The target is the FAD assembly factor SdhE from Gammaproteobacteria.

Target sequence: MSQDKYDLRKIKWRSRRGMRELDQLCDNYLENYFEKAPDEEKDLYLSLLDMQDPELYALLMHKAPYPNEAIKALVLKMNPHLLED

Starting nanobody, numbered sequentially along the chain: QVQLQESGGGLVQAGGSLRLSCKASGIPIRLLLVTWYRQAPGKERELVALISRDGRISTVDSVKGRFTISRDNVQNTVYLEMNNLKPEDTAVYYCNAFSSSTLPAYWGQGTQVTVSS

In silico complex, binder last:
Amino acid sequence: MSQDKYDLRKIKWRSRRGMRELDQLCDNYLENYFEKAPDEEKDLYLSLLDMQDPELYALLMHKAPYPNEAIKALVLKMNPHLLED
Amino acid sequence: QVQLQESGGGLVQAGGSLRLSCKASGIPIRLLLVTWYRQAPGKERELVALISRDGRISTVDSVKGRFTISRDNVQNTVYLEMNNLKPEDTAVYYCNAFSSSTLPAYWGQGTQVTVSS
Repeated sequence: MSQDKYDLRKIKWRSRRGMRELDQLCDNYLENYFEKAPDEEKDLYLSLLDMQDPELYALLMHKAPYPNEAIKALVLKMNPHLLED
Repeated sequence: QVQLQESGGGLVQAGGSLRLSCKASGIPIRLLLVTWYRQAPGKERELVALISRDGRISTVDSVKGRFTISRDNVQNTVYLEMNNLKPEDTAVYYCNAFSSSTLPAYWGQGTQVTVSS
């Protein structure tokens, strides 16, 4: 059902940013969370992939404010080191 | 300046329907990830539905099959069509919009939806 909606090969391709820090965070999410996630979380992740690398880096490292509570929850899954603050 | 304005809330009996609007000004809505949230009294704000820039839509399980989100780029508006409403849907509904190139996000003022039994 949800896997038919999501082309995992295309998503993995979009997730490769070429920047080590972003690639590590995206790989962690794809490996551990994406396939189990509800569709709304998957769609939020895909929306983050539309960001340019500097803005995505700032968000994932919490150098920019969270746009909403759902994106905050997603960022914390992608970068669990933020929980150690 | 960017603004979002919600409208379409009101009082409706259980089983009824409402259509909420989130009208953007100052930026084309096609550039925005738009999410609908709701907040019932004494509860945390919760995600309801979203539409991404590329038109991908999702609704959370509690409203799936009852709520539909859509976008009209000509009217610069996102709609939340709510059918088969239940008392537990009673809340203030807010739209949130976020551009991939702009932070912080934008919030509307909210519109009250009240579903009586």

All structures and outcomes here are computed predictions about the binding interface, not measurements.

Problem 1. The binder's framework T35 grazes target N68, and its CDR3 L103 grazes target A64 and P67. Is the T35D, L103N variant expected to keep, gain or lose binding?

Solution. It is likely to lose a great deal, so the starting design remains the baseline. No reliable binding pose emerges, and neither change can be blamed alone.

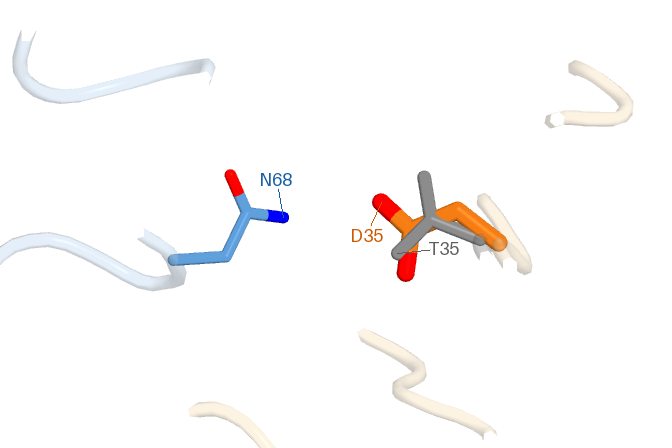
T35D overlaid on the baseline near target N68, with the old side chain gray, the new one orange and target residues blue. Only one of the repeated predictions is pictured each time, with dashes for its possible hydrogen bonds; the text goes by what most predictions agree on, which may be fewer bonds.

Problem 2. In the binder, I29 (CDR1) has no steady contact, while F98 (CDR3) rests against target M51, P67 and I71. Do I29V and F98W leave predicted affinity intact?

Solution. No, predicted affinity increases, and both changes enter the baseline. W98 keeps target M51 and P67 and reaches L48 and L59. The larger ring probably fills this hydrophobic patch better, although its effect is not separated from I29V.

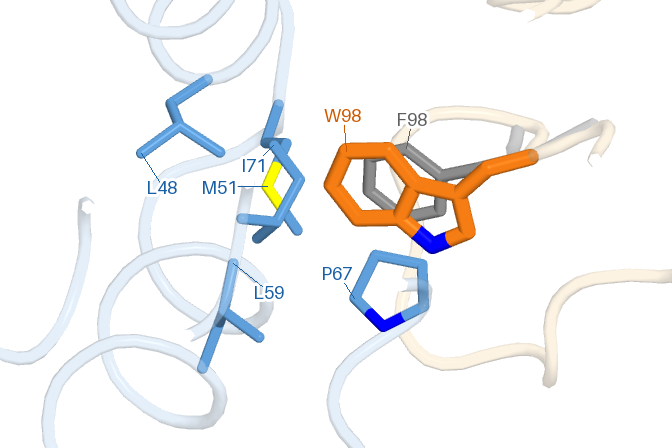
F98W among target L48, M51, L59, P67 and I71.

Problem 3. S101 in CDR3 brushes target M51 and E55. Is modelled binding enhanced by S101R?

Solution. No, modelled binding is greatly diminished, and serine stays. The arginine only skims target D50 and Q52, while binder T102 loses its contact with target E55. A long, charged side chain may fit this loop position poorly.

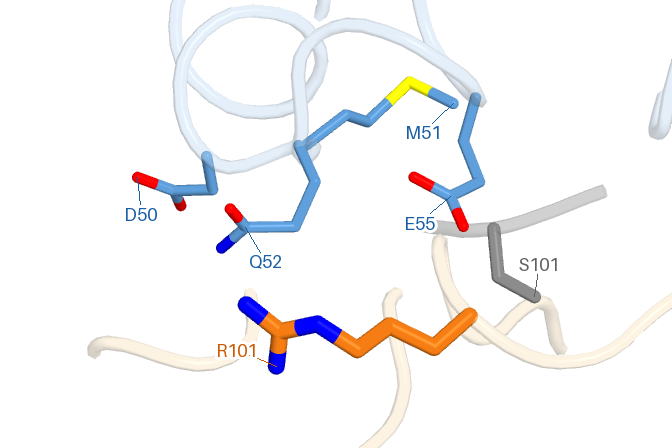
S101R with target D50, M51, Q52 and E55.

Problem 4. L50 in CDR2 lies against target E40, D43 and L44. N96 in CDR3 hydrogen-bonds to target N68 and the P67 backbone. In which direction do L50R and N96L push predicted binding?

Solution. Sharply downward, with no dependable pose, so the baseline holds. Leucine cannot make asparagine's side-chain hydrogen bonds, and arginine puts charge where a nonpolar group sat. Either could be responsible.

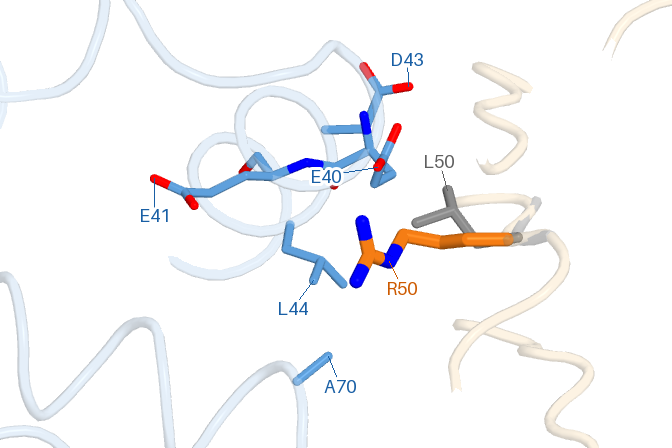
L50R overlaid on the baseline near target E40, D43 and L44.

Problem 5. S101D replaces the binder serine that lightly touches target M51 and E55. Should we expect it to keep, gain or lose binding?

Solution. A large loss is predicted, and the change is dropped. D101 finds no steady partner, though binder S100 regains an earlier contact with target M51. Since both charges fare badly, the position seems to prefer a small, neutral residue.

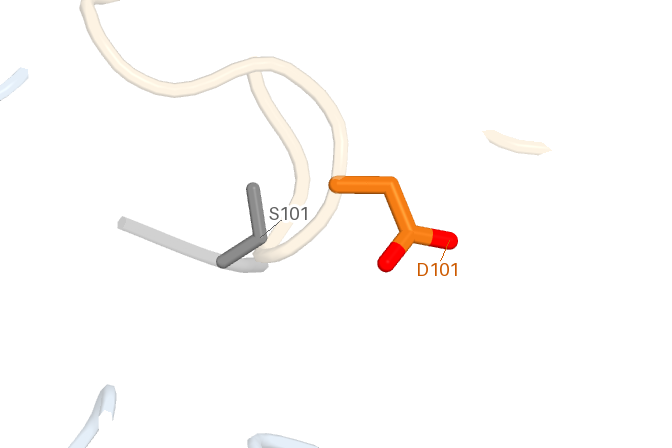
S101D, with the baseline binder overlaid on the variant's pose.

Problem 6. P104 in CDR3 makes no lasting contact with the target. Does P104A leave computed affinity intact?

Solution. No, computed affinity rises, and P104A joins the baseline. Alanine has no steady contact either, but its neighbours shift: binder S100 meets target M51, and binder L103 meets target A64 and takes over target E55 from binder T102. Removing the rigid proline may let the loop settle better.

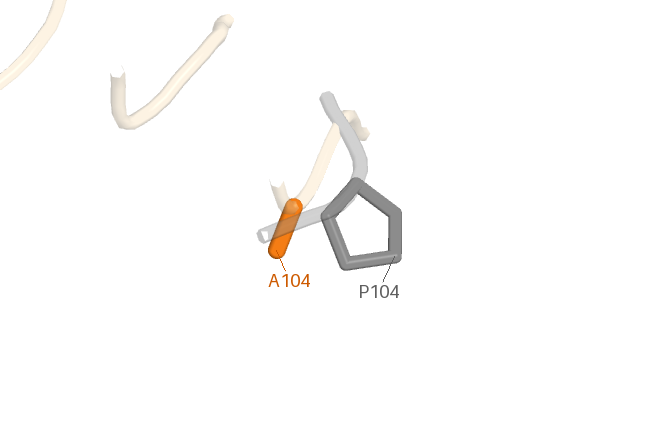
P104A in the binder.

Problem 7. In CDR2, L50 rests on target E40 and L44, and S52 grazes target S47. In CDR3, S101 brushes target E55, and A105 sits against target P67. Is predicted binding enhanced by combining L50F, S52A, S101T and A105Q?

Solution. No, predicted binding is much diminished, and the baseline stands. The variant has no convincing pose. Crowding at binder position 50 or 105 is plausible, but no change is isolated.

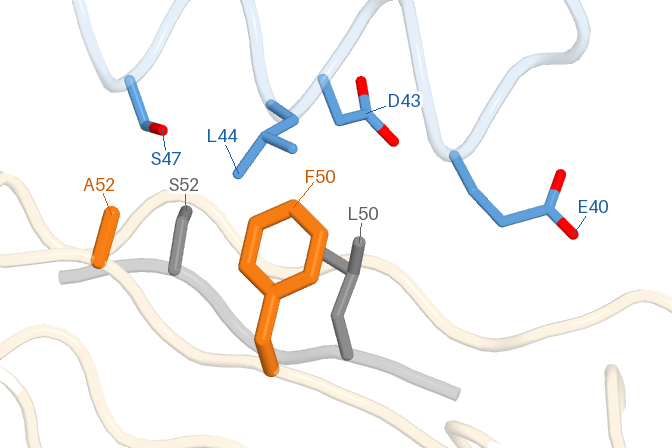
L50F and S52A with target E40, D43, L44 and S47.

Problem 8. Binder S52 only just reaches target S47. Which way does S52I push modelled binding?

Solution. Nowhere; it stays about level, and the change is not adopted. Isoleucine lies against target D43 and S47, and binder D54 no longer sits near the like-charged target D50. However, binder L103 loses target A64, so gains and losses may cancel.

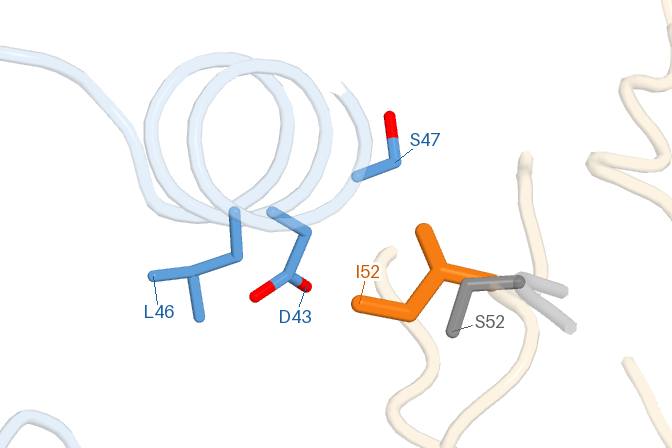
S52I beside target D43, L46 and S47.

Problem 9. Binder N96 hydrogen-bonds to target P67 and N68, and binder S100 touches target M51. Is the N96R, S100E variant expected to keep, gain or lose binding?

Solution. It is likely to lose heavily, and the baseline is unchanged. No trustworthy pose is found. Arginine may be too long for the hydrogen-bonding site, or glutamate may be ill suited beside a nonpolar methionine.

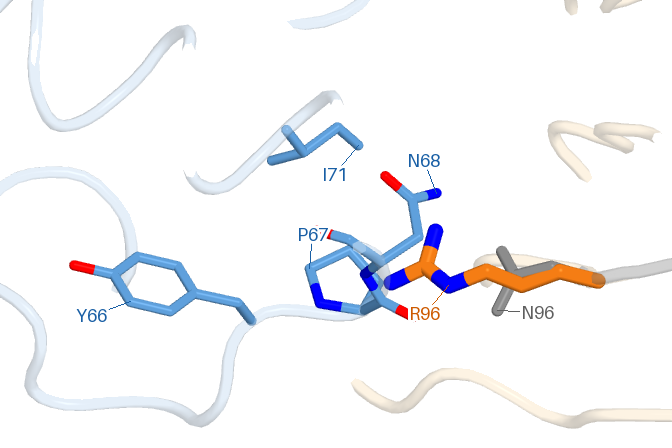
N96R overlaid on the baseline near target Y66, P67, N68 and I71.

Problem 10. D54 in CDR2 lies near target D50. In CDR3, W98 covers target L48, M51, L59, P67 and I71, S100 touches target M51, and A104 has no steady partner. Do D54S, W98F, S100I and A104P leave predicted affinity intact?

Solution. No, predicted affinity drops steeply, and the set is discarded. S54 removes the like-charge pairing and I100 keeps target M51, but F98 loses target L48 and L59, and binder L103 loses target A64. The smaller ring and restored proline are the likeliest causes, since both undo parts of earlier gains.

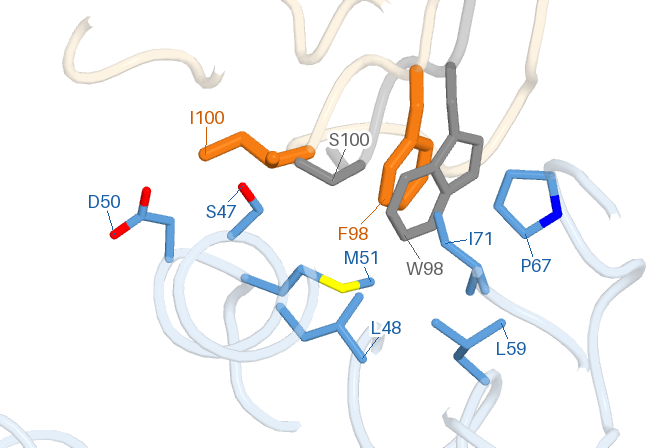
W98F and S100I with target L48, D50, M51, L59, P67 and I71.

Problem 11. In the binder, L50 contacts target E40 and L44, R56 contacts target D43 and L46, S58 touches target E40 and hydrogen-bonds to D43, and A105 meets target P67. Is computed binding enhanced by L50I, R56G, S58G and A105I together?

Solution. No, computed binding is severely diminished, and none is kept. There is no reliable pose. The glycines remove side-chain contacts and may loosen CDR2, though either isoleucine could also fit badly.

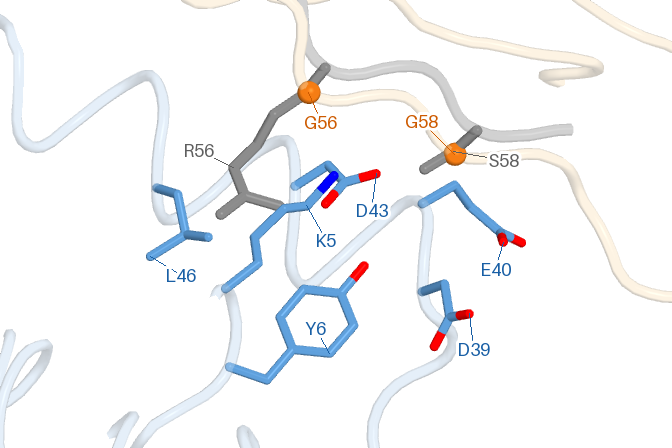
R56G and S58G with target K5, Y6, D39, E40, D43 and L46.

Problem 12. Binder L50 nestles against target E40 and L44. In which direction does L50Y alone push predicted binding?

Solution. Far downward, with no credible pose, so leucine stays. This single change suggests that the space against the target helix cannot take a bulky aromatic ring with a polar tip.

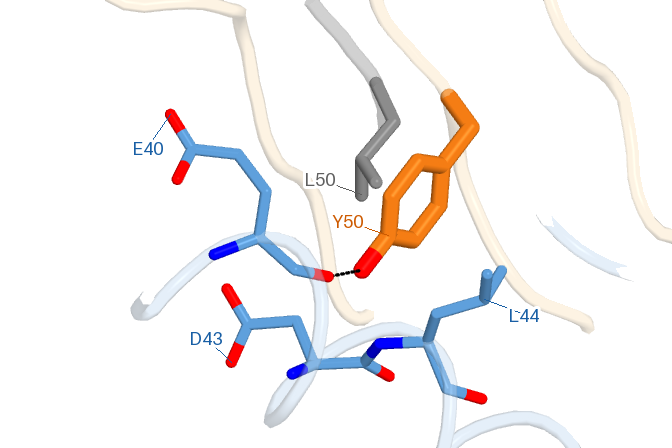
L50Y with target E40, D43 and L44.

Problem 13. In the binder, S52 skims target S47, D54 lies near target D50, S99 has no steady contact, and S100 touches target M51. Is a variant with S52I, D54S, S99D and S100I expected to keep, gain or lose binding?

Solution. It is predicted to gain binding and becomes the baseline. I52 rests on target D43, and I100 spans target D50 and M51, while S54 and D99 have no steady partners. Binder R56 also gains target Y6. Added packing and less charge repulsion may act together; S52I alone made little difference, and the credit cannot be divided.

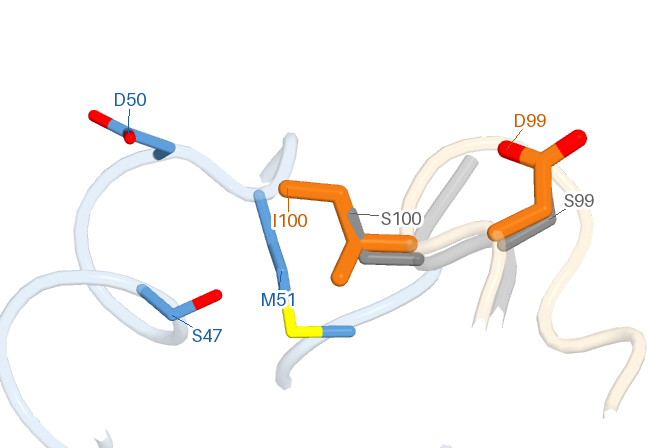
S100I and S99D with target S47, D50 and M51.

Problem 14. Binder S58 hydrogen-bonds to target D43, and binder N96 to target P67 and N68. The binder's I100 covers target D50 and M51, and its S101 grazes target E55. Do S58G, N96R, I100M and S101K leave modelled affinity intact?

Solution. No, modelled affinity falls sharply, and the baseline holds. Without a dependable pose the cause is uncertain, but lost hydrogen bonds and another charge at binder position 101 are reasonable suspects.

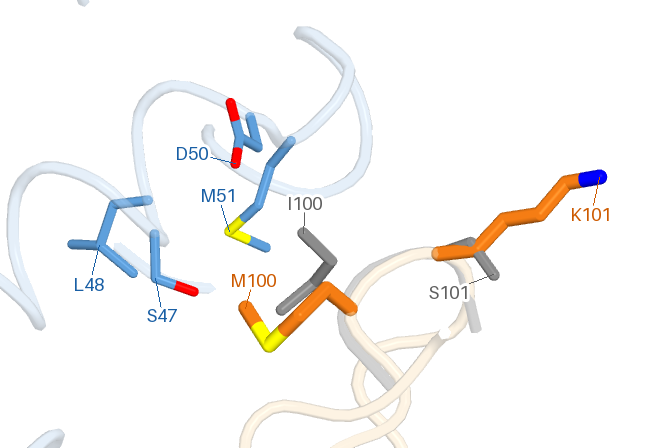
I100M and S101K overlaid on the baseline near target S47, L48, D50 and M51.

Problem 15. Binder R56 forms a salt bridge with target D43, hydrogen-bonds to the target K5 backbone, and lies along target Y6 and L46. Is predicted binding enhanced by R56N?

Solution. No, predicted binding is essentially unaltered, and arginine stays. Asparagine hydrogen-bonds to target D43 and touches target K5, which also gains a hydrogen bond from the binder's I57 backbone. These contacts apparently compensate for those lost.

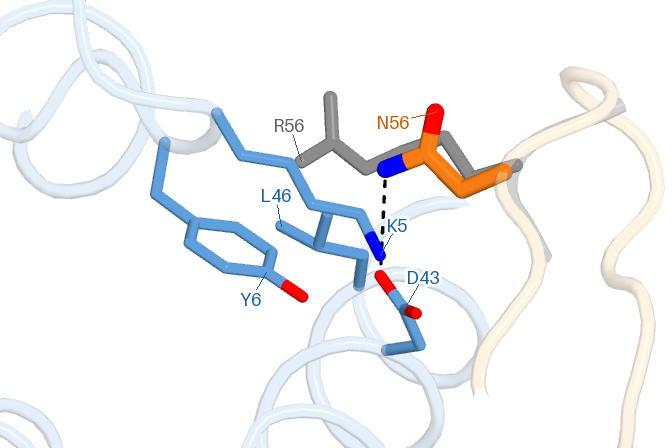
R56N with target K5, Y6, D43 and L46.

Problem 16. In CDR2, I52 rests on target D43, and I57 brushes target K5 and D43. In CDR3, N96 hydrogen-bonds to target P67 and N68, and S101 skims target E55. Which way do I52Y, I57R, N96F and S101H push computed binding?

Solution. Steeply downward, with no reliable pose, so the baseline remains. Phenylalanine cannot replace asparagine's hydrogen bonds, though added bulk at any of these positions could contribute.

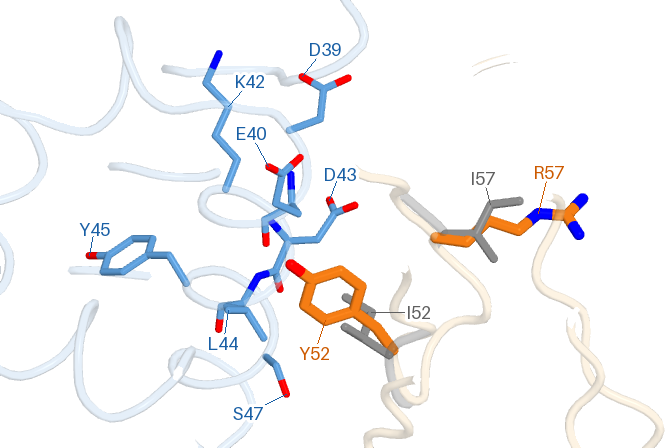
I52Y and I57R overlaid on the baseline near target D39, E40, D43, L44 and S47.

The best design comes from step 13 and carries I29V, S52I, D54S, F98W, S99D, S100I and P104A. It is predicted to bind far better than the starting nanobody, with a confidently modelled interface.

Final sequence: QVQLQESGGGLVQAGGSLRLSCKASGIPVRLLLVTWYRQAPGKERELVALIIRSGRISTVDSVKGRFTISRDNVQNTVYLEMNNLKPEDTAVYYCNAWDISTLAAYWGQGTQVTVSS

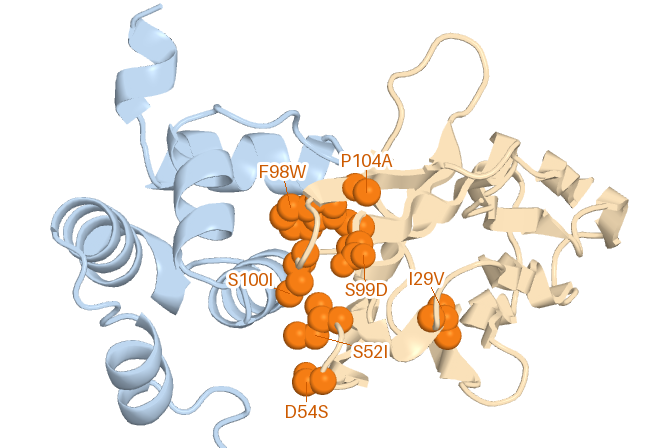
The final complex, with the target pale blue, the binder pale orange and the changed side chains as orange spheres.

Against this target, the predictions favor a large aromatic residue at binder position 98, with tryptophan covering target L48, M51, L59, P67 and I71. Beside this patch, binder N96 and framework Y37 hydrogen-bond to target residues between P67 and A70, and binder R45 pairs with target E69. Along the target's acidic helix, the favored binder has leucine at 50, serine at 58 and a hydrogen-bond donor, arginine or asparagine, at 56. Alanine is favored over proline at 104, and isoleucines at 52 and 100 do well together with S54 and D99.

The predictions argue against a charge at binder position 101 and tyrosine at 50. Every other replacement of binder L50, and every replacement of N96, S58 or A105, also fares poorly, but only in combination with other changes, so those warnings are less certain.